A binder for this face of DsrH, a sulfur relay protein from Rheinheimera, has a mixed chemical problem to solve. Greasy phenylalanine and leucine side chains lie among lysines, glutamates and small polar groups, so covering the surface means giving buried charges suitable partners too.

The target sequence is: MILYQCTGQSTAASPRLLSLITPHDALLFRQDGVYQLLTDQQWPTSKLFALQQDINDRQLPCPPKVQLLSDAEWVELCQKAQQVLLC

The starting binder, a nanobody, is: QVQLQESGGGLVMTGGSLRLSCAVSGRTLSRGFMAWFRQAPGKEREFVSGMDLSTGSTYSADSVKDRFTISRDKTKNTVYLQMNSLKPEDTAVYYCAADLFLFDYGYDEPEEYDYWGQGTQVTVSS

Predicted structure:
């Protein structure tokens, strides 16, 4: 499992990058990347995560079909990943 | 960190019943999936039944969905597999598996699970 961390508001995930993401990989939205969850973007995996603190700090609604993680759970997810990359 | 221990396997006659138990130690799981897989000799490990730990939703392979029931006792930190109407083709080593981050996708794939028990043998004789 590769973990892709998305921190920017713009579509940093190009069509090329999205084509490399498998259904077994995970996307984690943190910092301003959480704004990407408000779009109608179709993601190549259902393994979608966001940091609870980043959602709360921006006063965003809970995105549908996204798992909110604590900082401790974020560390555990990173430890599970074979590789952590930017999105 | 998370340790899984199966029990309840054994020899049973066709049409009989068994209940498998999977005790979880090391930590209490509040999210992810717990599932039962089985492996017959010369075959790949296959999904039997699983549970989403946050919602309690259950999932079963078509071959067992009318006969096997997965359940949980949160107070004992234990997941069960009730196996009824057993058939010789149910003969296998049964494994308990867990993952902290599985959601509604990939729960039937063995490679998605980080934690495994050592397995318990179930033998169904005619």
């Amino acid at each position: 499992m590769i973990l892709y961390q998305c921190t920017g508001q713009s579509t940093a995930a190009s069509p090329r990058l999205l084509s490399l993401i498998t259904p077994h990989d995970a996307l984690l939205f943190r910092q301003d990347g959480v704004y990407q969850l408000l779009t109608d973007q179709q993601w190549p995996t259902s393994k979608l995560f966001a940091l609870q603190q980043d959602i709360n700090d921006r006063q965003l609604p809970c995105p549908p079909k996204v798992q909110l993680l604590s900082d401790a759970e974020w560390v555990e997810l990173c430890q599970k990943a074979q590789q952590v990359l930017l999105c | 960190q998370v340790q899984l221990q199966e029990s309840g396997g054994g020899l049973v006659m066709t049409g009989g019943s068994l209940r498998l138990s999977c005790a979880v130690s090391g930590r209490t799981l509040s999210r992810g999936f717990m599932a039962w897989f089985r492996q017959a000799p010369g075959k790949e490990r296959e999904f039997v039944s699983g549970m989403d730990l946050s919602t309690g939703s259950t999932y079963s392979a078509d071959s067992v969905k009318d006969r096997f029931t997965i359940s949980r006792d949160k107070t004992k930190n234990t997941v069960y597999l009730q196996m009824n109407s057993l058939k010789p083709e149910d003969t296998a080593v049964y494994y308990c598996a867990a993952d902290l981050f599985l959601f509604d996708y990939g729960y039937d794939e063995p490679e998605e699970y980080d934690y495994w028990g050592q397995g318990t043998q179930v033998t169904v004789s005619s």

Residues are numbered sequentially along each chain, without an antibody numbering scheme. All structures and binding effects here are computed, and none is measured. Every mutation is in the nanobody, in its CDR3 loop unless noted, and each mutant is compared with the current lead, initially the starting design.

## Positions 103, 104 and 109

What happens with Phe103 to Thr, Asp104 to Ala and Glu109 to Pro together? Phe103 rests against the target's Lys65 and Gln67, while the two acids have no steady partner. Predicted binding is weaker. The mutant has no reliable docked structure, and the blame cannot be divided among its mutations.

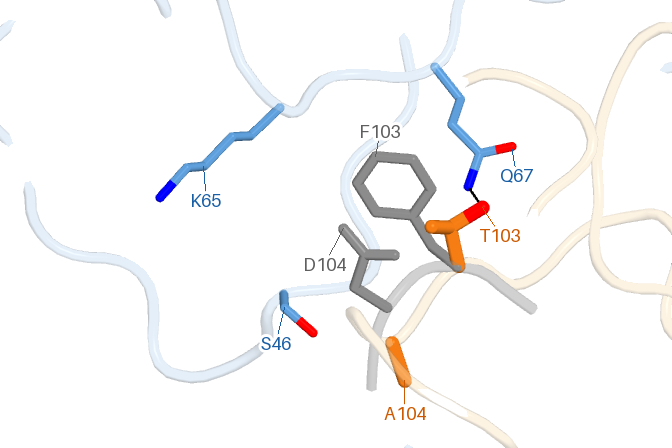
Phe103 to Thr and Asp104 to Ala beside target Ser46, Lys65 and Gln67, with old side chains gray, new ones orange and target residues blue. Each close-up shows one of several predicted models, with close polar atoms joined by dashes; the text counts only contacts that most of the models share.

## Alanine at 31

What does Arg31 to Ala do in CDR1? The arginine hydrogen-bonds to the target's Gln67 and Leu68 backbone, and lies against Glu73 in a salt bridge. The mutation is computed to be unfavorable. No convincing complex emerges, suggesting that the starting design leans on these polar links.

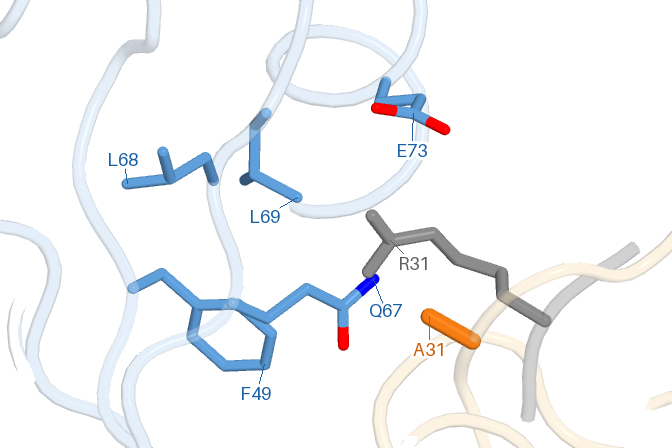
Arg31 to Ala near target Gln67, Leu68 and Glu73.

## Threonine at 103

How does Phe103 to Thr fare alone, replacing the ring that lies against target Lys65 and Gln67? Predicted binding is much stronger, and this mutant becomes the current lead.

Thr103 hydrogen-bonds to the target's Ser46 and nestles against Ser46 and Lys47. Elsewhere, the binder's Tyr105 gains contact with target His24, and the Glu112 backbone bonds to target Lys80. A small hydroxyl-bearing side chain probably suits this polar loop and lets its neighbors settle.

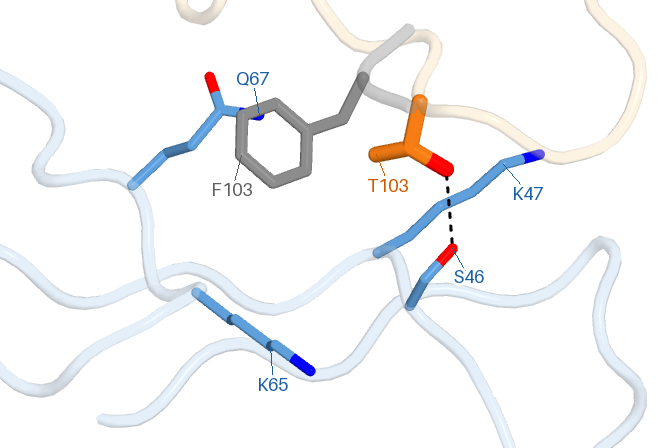
Phe103 to Thr among target Ser46, Lys47, Lys65 and Gln67.

## Position 31 in a new background

What does Arg31 to Ala do with Thr103 present? The arginine still engages target Gln67, Leu68 and Glu73. This time predicted binding is essentially unchanged, and the lead stays.

Ala31 touches Gln67, and the binder's Leu100 backbone gains a hydrogen bond to that same residue. This compensation, along with a better seated CDR3, may make the arginine dispensable.

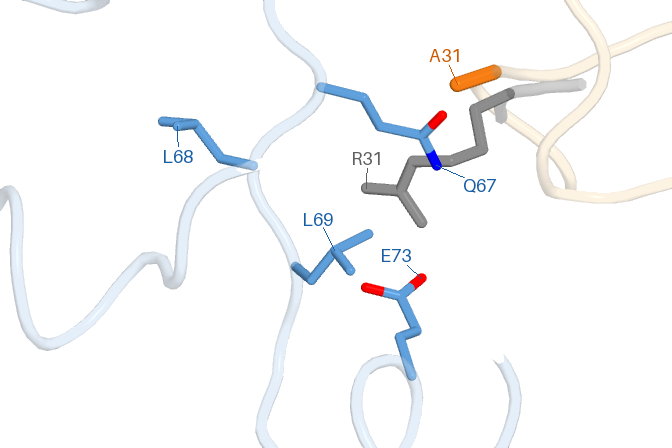
Arg31 to Ala beside target Gln67, Leu68, Leu69 and Glu73.

## Isoleucine at 104

In the current lead, Asp104 hydrogen-bonds to target Ser46, so what follows from Asp104 to Ile? The swap is expected to reduce affinity. Isoleucine only grazes Ser46, and a hydrocarbon that cannot hydrogen-bond is probably a poor match for this polar spot.

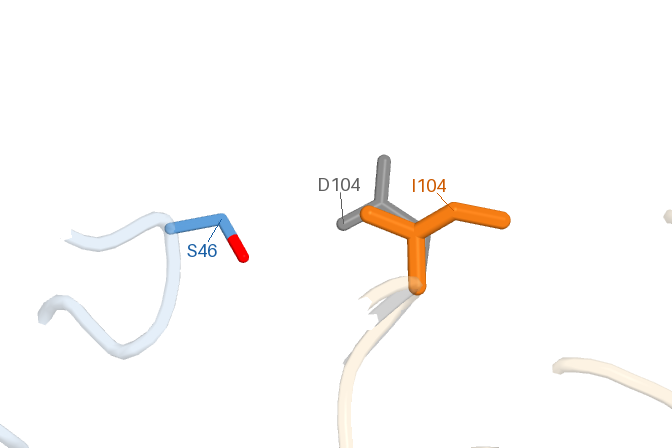
Asp104 to Ile next to target Ser46.

## Positions 27, 99 and 112

What about Arg27 to Leu in CDR1, with Asp99 to Phe and Glu112 to Gly? The originals form salt bridges: Arg27 with target Glu73 and Glu76, Asp99 with Lys80, and Glu112 with Lys47. The combination is computed to be highly unfavorable. No dependable binding mode remains, plausibly because so much charge pairing disappears at once.

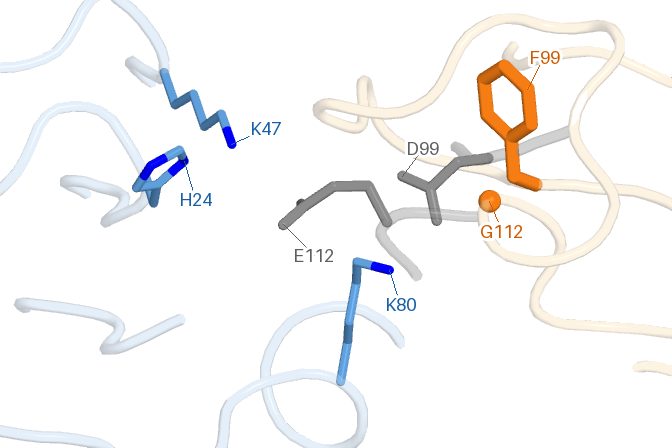
Glu112 to Gly and Asp99 to Phe near target His24, Lys47 and Lys80.

## Positions 27, 99 and 102

How do Arg27 to Lys, Asp99 to Trp and Leu102 to His work together? Arg27 and Asp99 hold the salt bridges just described, while Leu102 brushes target Lys47 and Gln67. Predicted binding is far weaker, with no trustworthy placement on the target. Lysine keeps the charge at 27, so the bulky replacement for Asp99 is a suspect, though nothing isolates it.

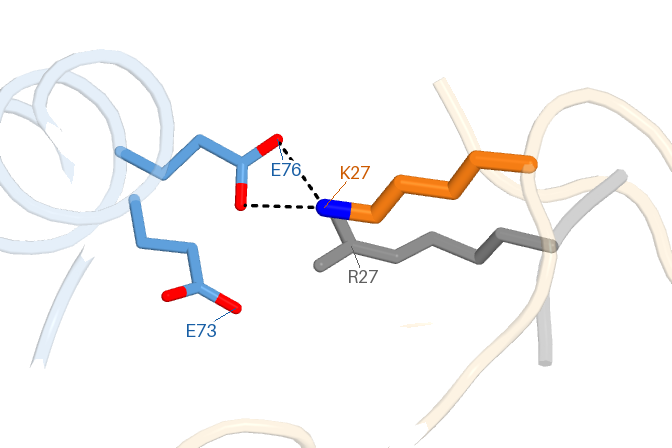
Arg27 to Lys facing target Glu73 and Glu76.

## Proline at 109

Glu109 makes only glancing contact with target His24; what does Glu109 to Pro change? It is expected to reduce affinity sharply.

Proline does press against His24, but the binder's Tyr105 loses its contact there, and Thr103 no longer packs against target Ser46. Proline's restricted backbone may reshape the loop, which could also help explain the first mutant.

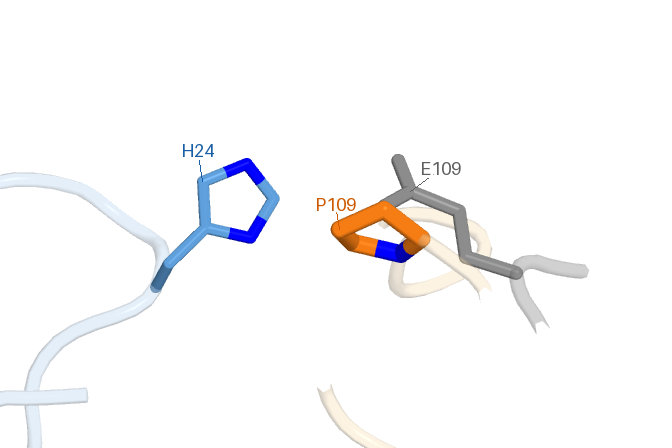
Glu109 to Pro beside target His24.

## Proline at 103

How does Thr103 to Pro compare, given that threonine bonds to target Ser46 and sits against Ser46 and Lys47? The mutation is computed to be unfavorable.

Proline keeps the packing, and the binder's Phe101 backbone gains a bond to target Gln67. However, both 103 and Asp104 lose their hydrogen bonds to Ser46, so filling the space seems insufficient.

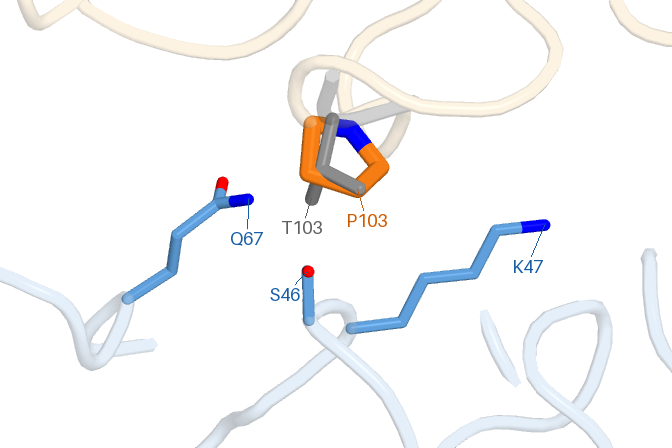
Thr103 to Pro with target Ser46, Lys47 and Gln67.

## Positions 31, 100 and 114

What if Arg31 to Ala comes with Leu100 to Pro and Asp114 to Ser? Arg31 engages target Gln67, Leu68 and Glu73, Leu100 skims Glu76, and Asp114 forms a salt bridge with Lys80. Together they are expected to enhance affinity, and all three pass into the new lead.

Ala31 touches Gln67, the Pro100 backbone hydrogen-bonds to it, and Ser114 hardly reaches Lys80. The binder's Tyr115 gains a hydrogen bond to target Glu76, while Asp104 loses its bond to Ser46, which is evidently not essential here. Proline might hold the loop in a useful shape, but no single mutation can claim the gain.

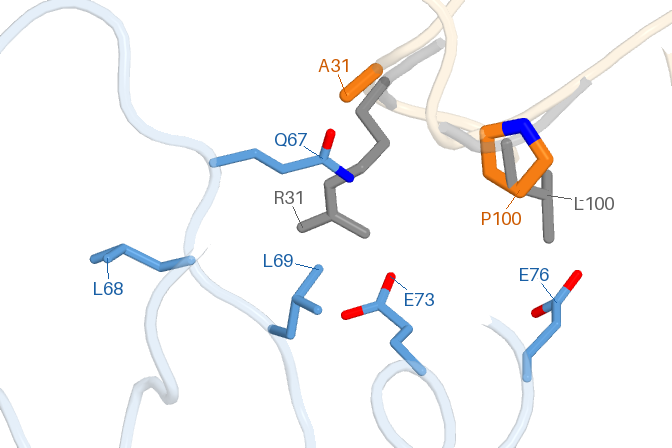
Arg31 to Ala and Leu100 to Pro near target Gln67, Leu68, Glu73 and Glu76.

## Positions 101, 105 and 112

What comes of Phe101 to Val, Tyr105 to Met and Glu112 to Arg? Phe101 lies against target Phe49, Leu69, Glu76 and Leu77, Tyr105 covers Pro23 and His24, and Glu112 pairs with Lys47. Predicted binding is much weaker, and no credible complex forms. Losing aromatic surface and placing a positive charge near lysine could both contribute.

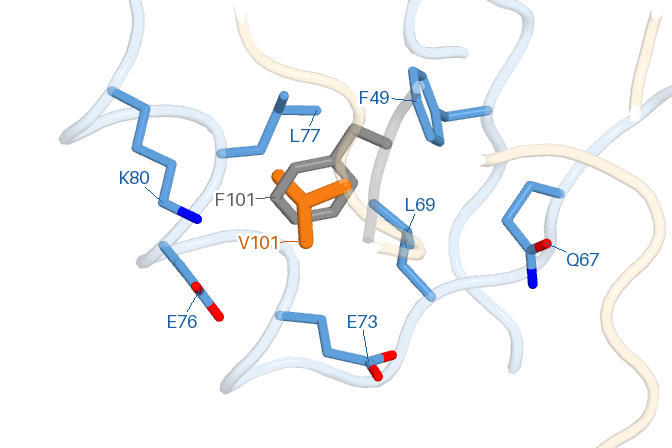
Phe101 to Val among target Phe49, Leu69, Glu76 and Leu77.

## Aspartate at 105

What does Tyr105 to Asp do where the ring meets target Pro23 and His24? It is computed to be unfavorable. Asp105 makes a backbone hydrogen bond to target Lys47, but the ring's packing is gone, as is the salt bridge from Glu112 to Lys47. A short acid likely cannot replace a broad, flat surface.

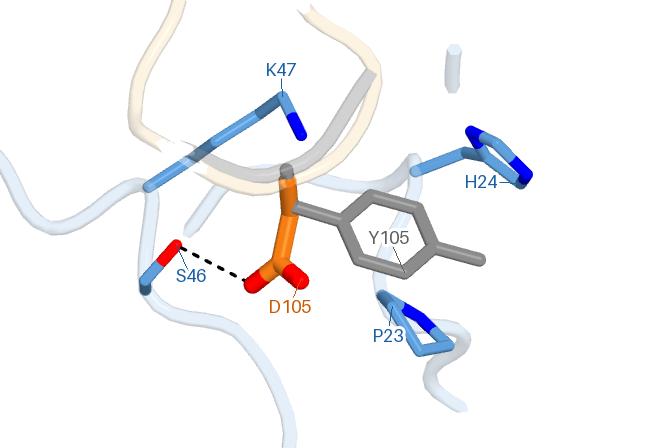
Tyr105 to Asp near target Pro23, His24 and Lys47.

## Phenylalanine at 105

And Tyr105 to Phe, which removes only the hydroxyl from the ring against target Pro23 and His24? Predicted affinity is about the same, so the lead keeps tyrosine. Phenylalanine covers both residues too, suggesting that the ring does the work.

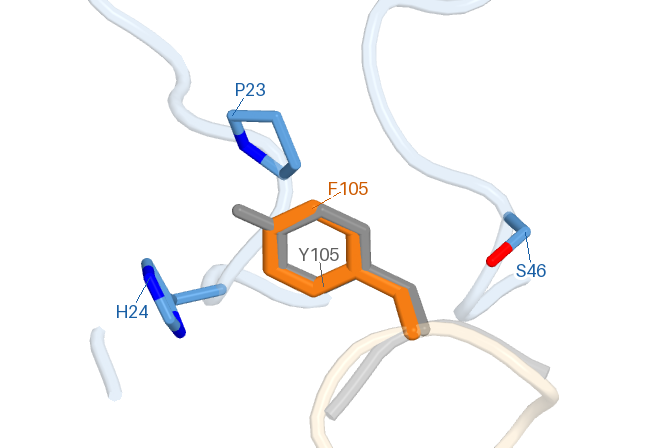
Tyr105 to Phe against target Pro23 and His24.

## Positions 100, 102 and 105

What happens when Pro100 to Met and Leu102 to Glu accompany Tyr105 to Phe? The Pro100 backbone bonds to target Gln67, Leu102 grazes Lys47, and Tyr105 rests on Pro23 and His24. The set is expected to reduce affinity greatly, leaving the docking uncertain. Since Phe105 alone is neutral, suspicion falls on the freed backbone at 100, the new charge at 102, or both.

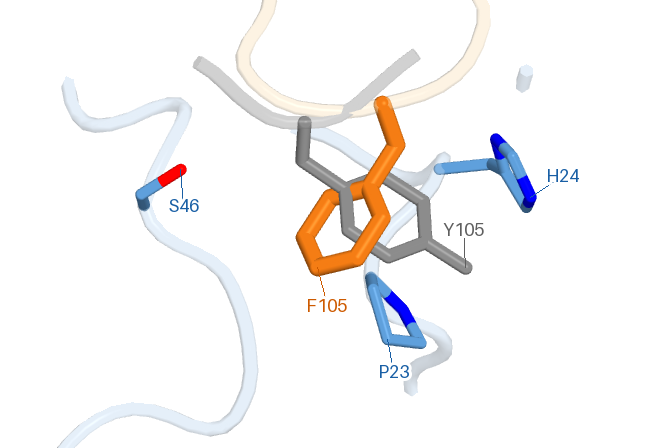
Tyr105 to Phe, one of this mutant's changes, near target Pro23, His24 and Ser46.

## Glutamate at 99

How does Asp99 to Glu affect the salt bridge partner of target Lys80? With the longer acid, predicted binding is weaker. Glu99 keeps the bridge and adds packing against Lys80, and the binder's Phe101 gains contact with target Glu73. These contacts do not explain the loss, though the extra length may fit less comfortably.

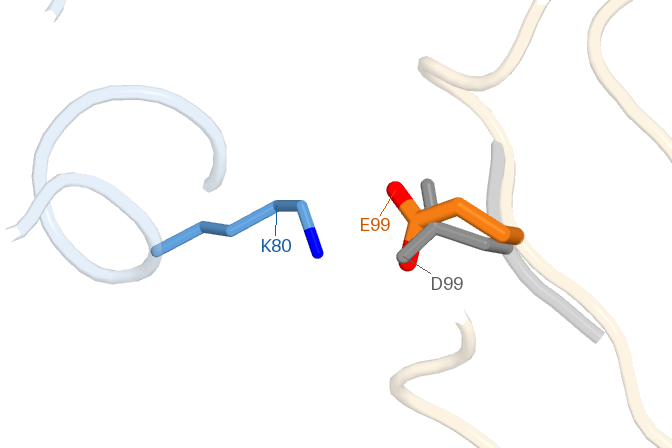
Asp99 to Glu facing target Lys80.

## Glycine at 102

Leu102 scarcely meets target Lys47, so what does Leu102 to Gly do? The mutation is computed to be unfavorable. Glycine has no lasting target contact, while Phe101 again picks up target Glu73. The cost may lie within the binder, since glycine makes a loop more flexible.

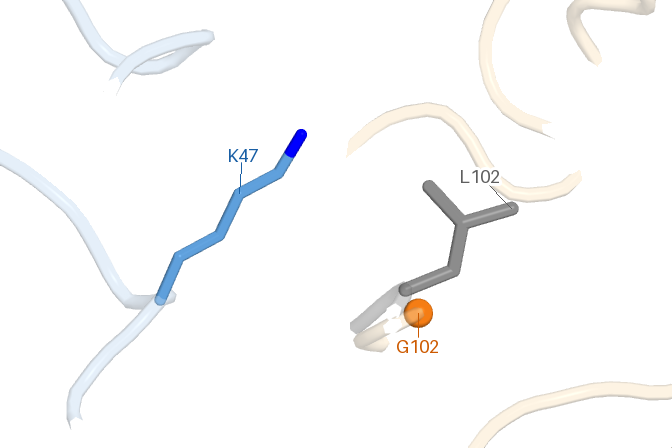
Leu102 to Gly near target Lys47.

## Glutamate at 103

What about Thr103 to Glu, where threonine bonds to target Ser46 and also touches Lys47? Predicted binding is far weaker. Glutamate lies against both residues, but neither hydrogen-bonds to Ser46 nor forms a salt bridge with Lys47. It probably pays for a partly buried charge with little in return.

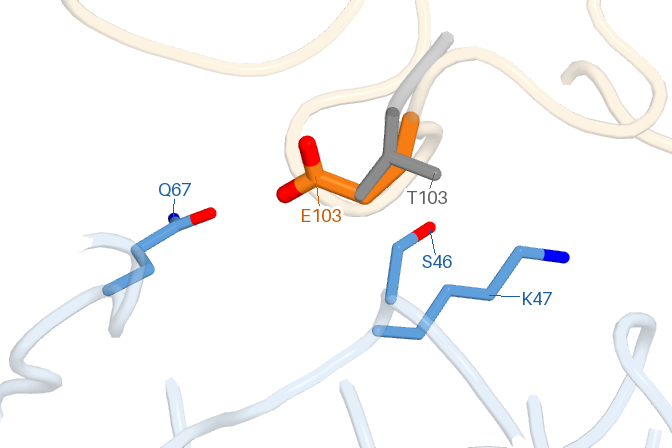
Thr103 to Glu among target Ser46, Lys47 and Gln67.

## Positions 105, 109 and 114

How do Tyr105 to Arg, Glu109 to Asp and Ser114 to Asn combine? Tyr105 covers target Pro23 and His24, Glu109 has no steady partner, and Ser114 just brushes Lys80. They are computed to be strongly unfavorable.

Arg105 only skims Pro23 and Lys47, while contacts at 109 and 114 stay much the same. Losing the ring is a plausible cause, though it is not isolated here.

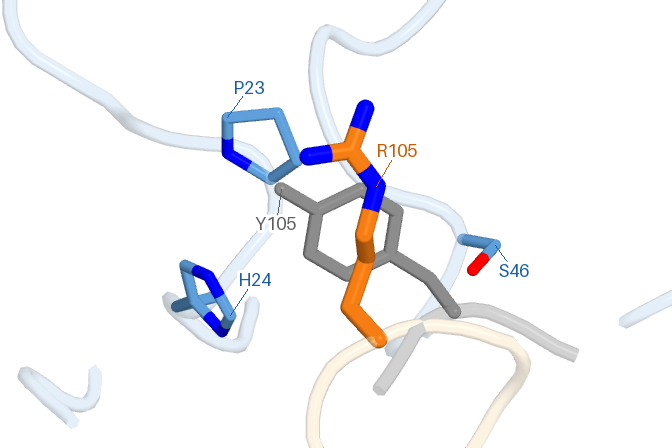
Tyr105 to Arg near target Pro23, His24 and Ser46.

## What this target wants

The best design carries Arg31 to Ala, Leu100 to Pro, Phe103 to Thr and Asp114 to Ser. Its interface is modelled with confidence, and its predicted binding is much stronger than the starting design's.

Its sequence is: QVQLQESGGGLVMTGGSLRLSCAVSGRTLSAGFMAWFRQAPGKEREFVSGMDLSTGSTYSADSVKDRFTISRDKTKNTVYLQMNSLKPEDTAVYYCAADPFLTDYGYDEPEEYSYWGQGTQVTVSS

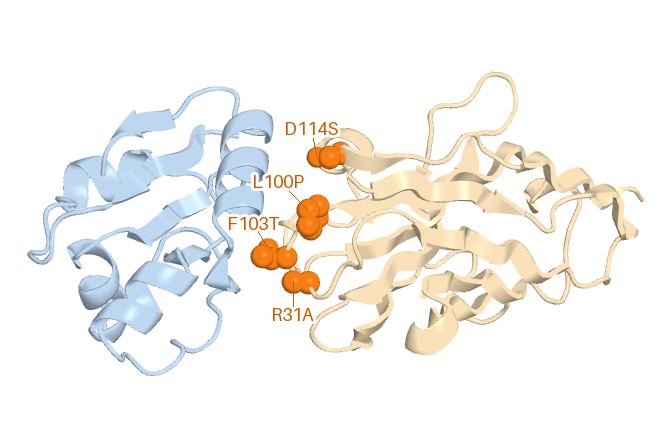
The final complex, with the target pale blue, the binder pale orange and side chains that differ from the start as orange spheres.

The predictions most clearly favor threonine at binder position 103, small and able to hydrogen-bond to target Ser46, and an aromatic ring at 105 over Pro23 and His24. Phe101 covers the target's hydrophobic patch of Phe49, Leu69 and Leu77, although it is never changed alone.

Around this core, the favored design pairs Arg27 with target Glu73 and Glu76, the short acid Asp99 with Lys80, and Glu112 with Lys47. The Pro100 backbone bonds to target Gln67, and Tyr115 to Glu76. With Thr103 in place, alanine suffices at 31.

The predictions disfavor phenylalanine, proline or glutamate at 103, isoleucine at 104, aspartate at 105, glutamate at 99, and removing several salt bridges together. They also warn against glycine at 102 and proline at 109, where residues that hardly reach the target may still shape the loop that does.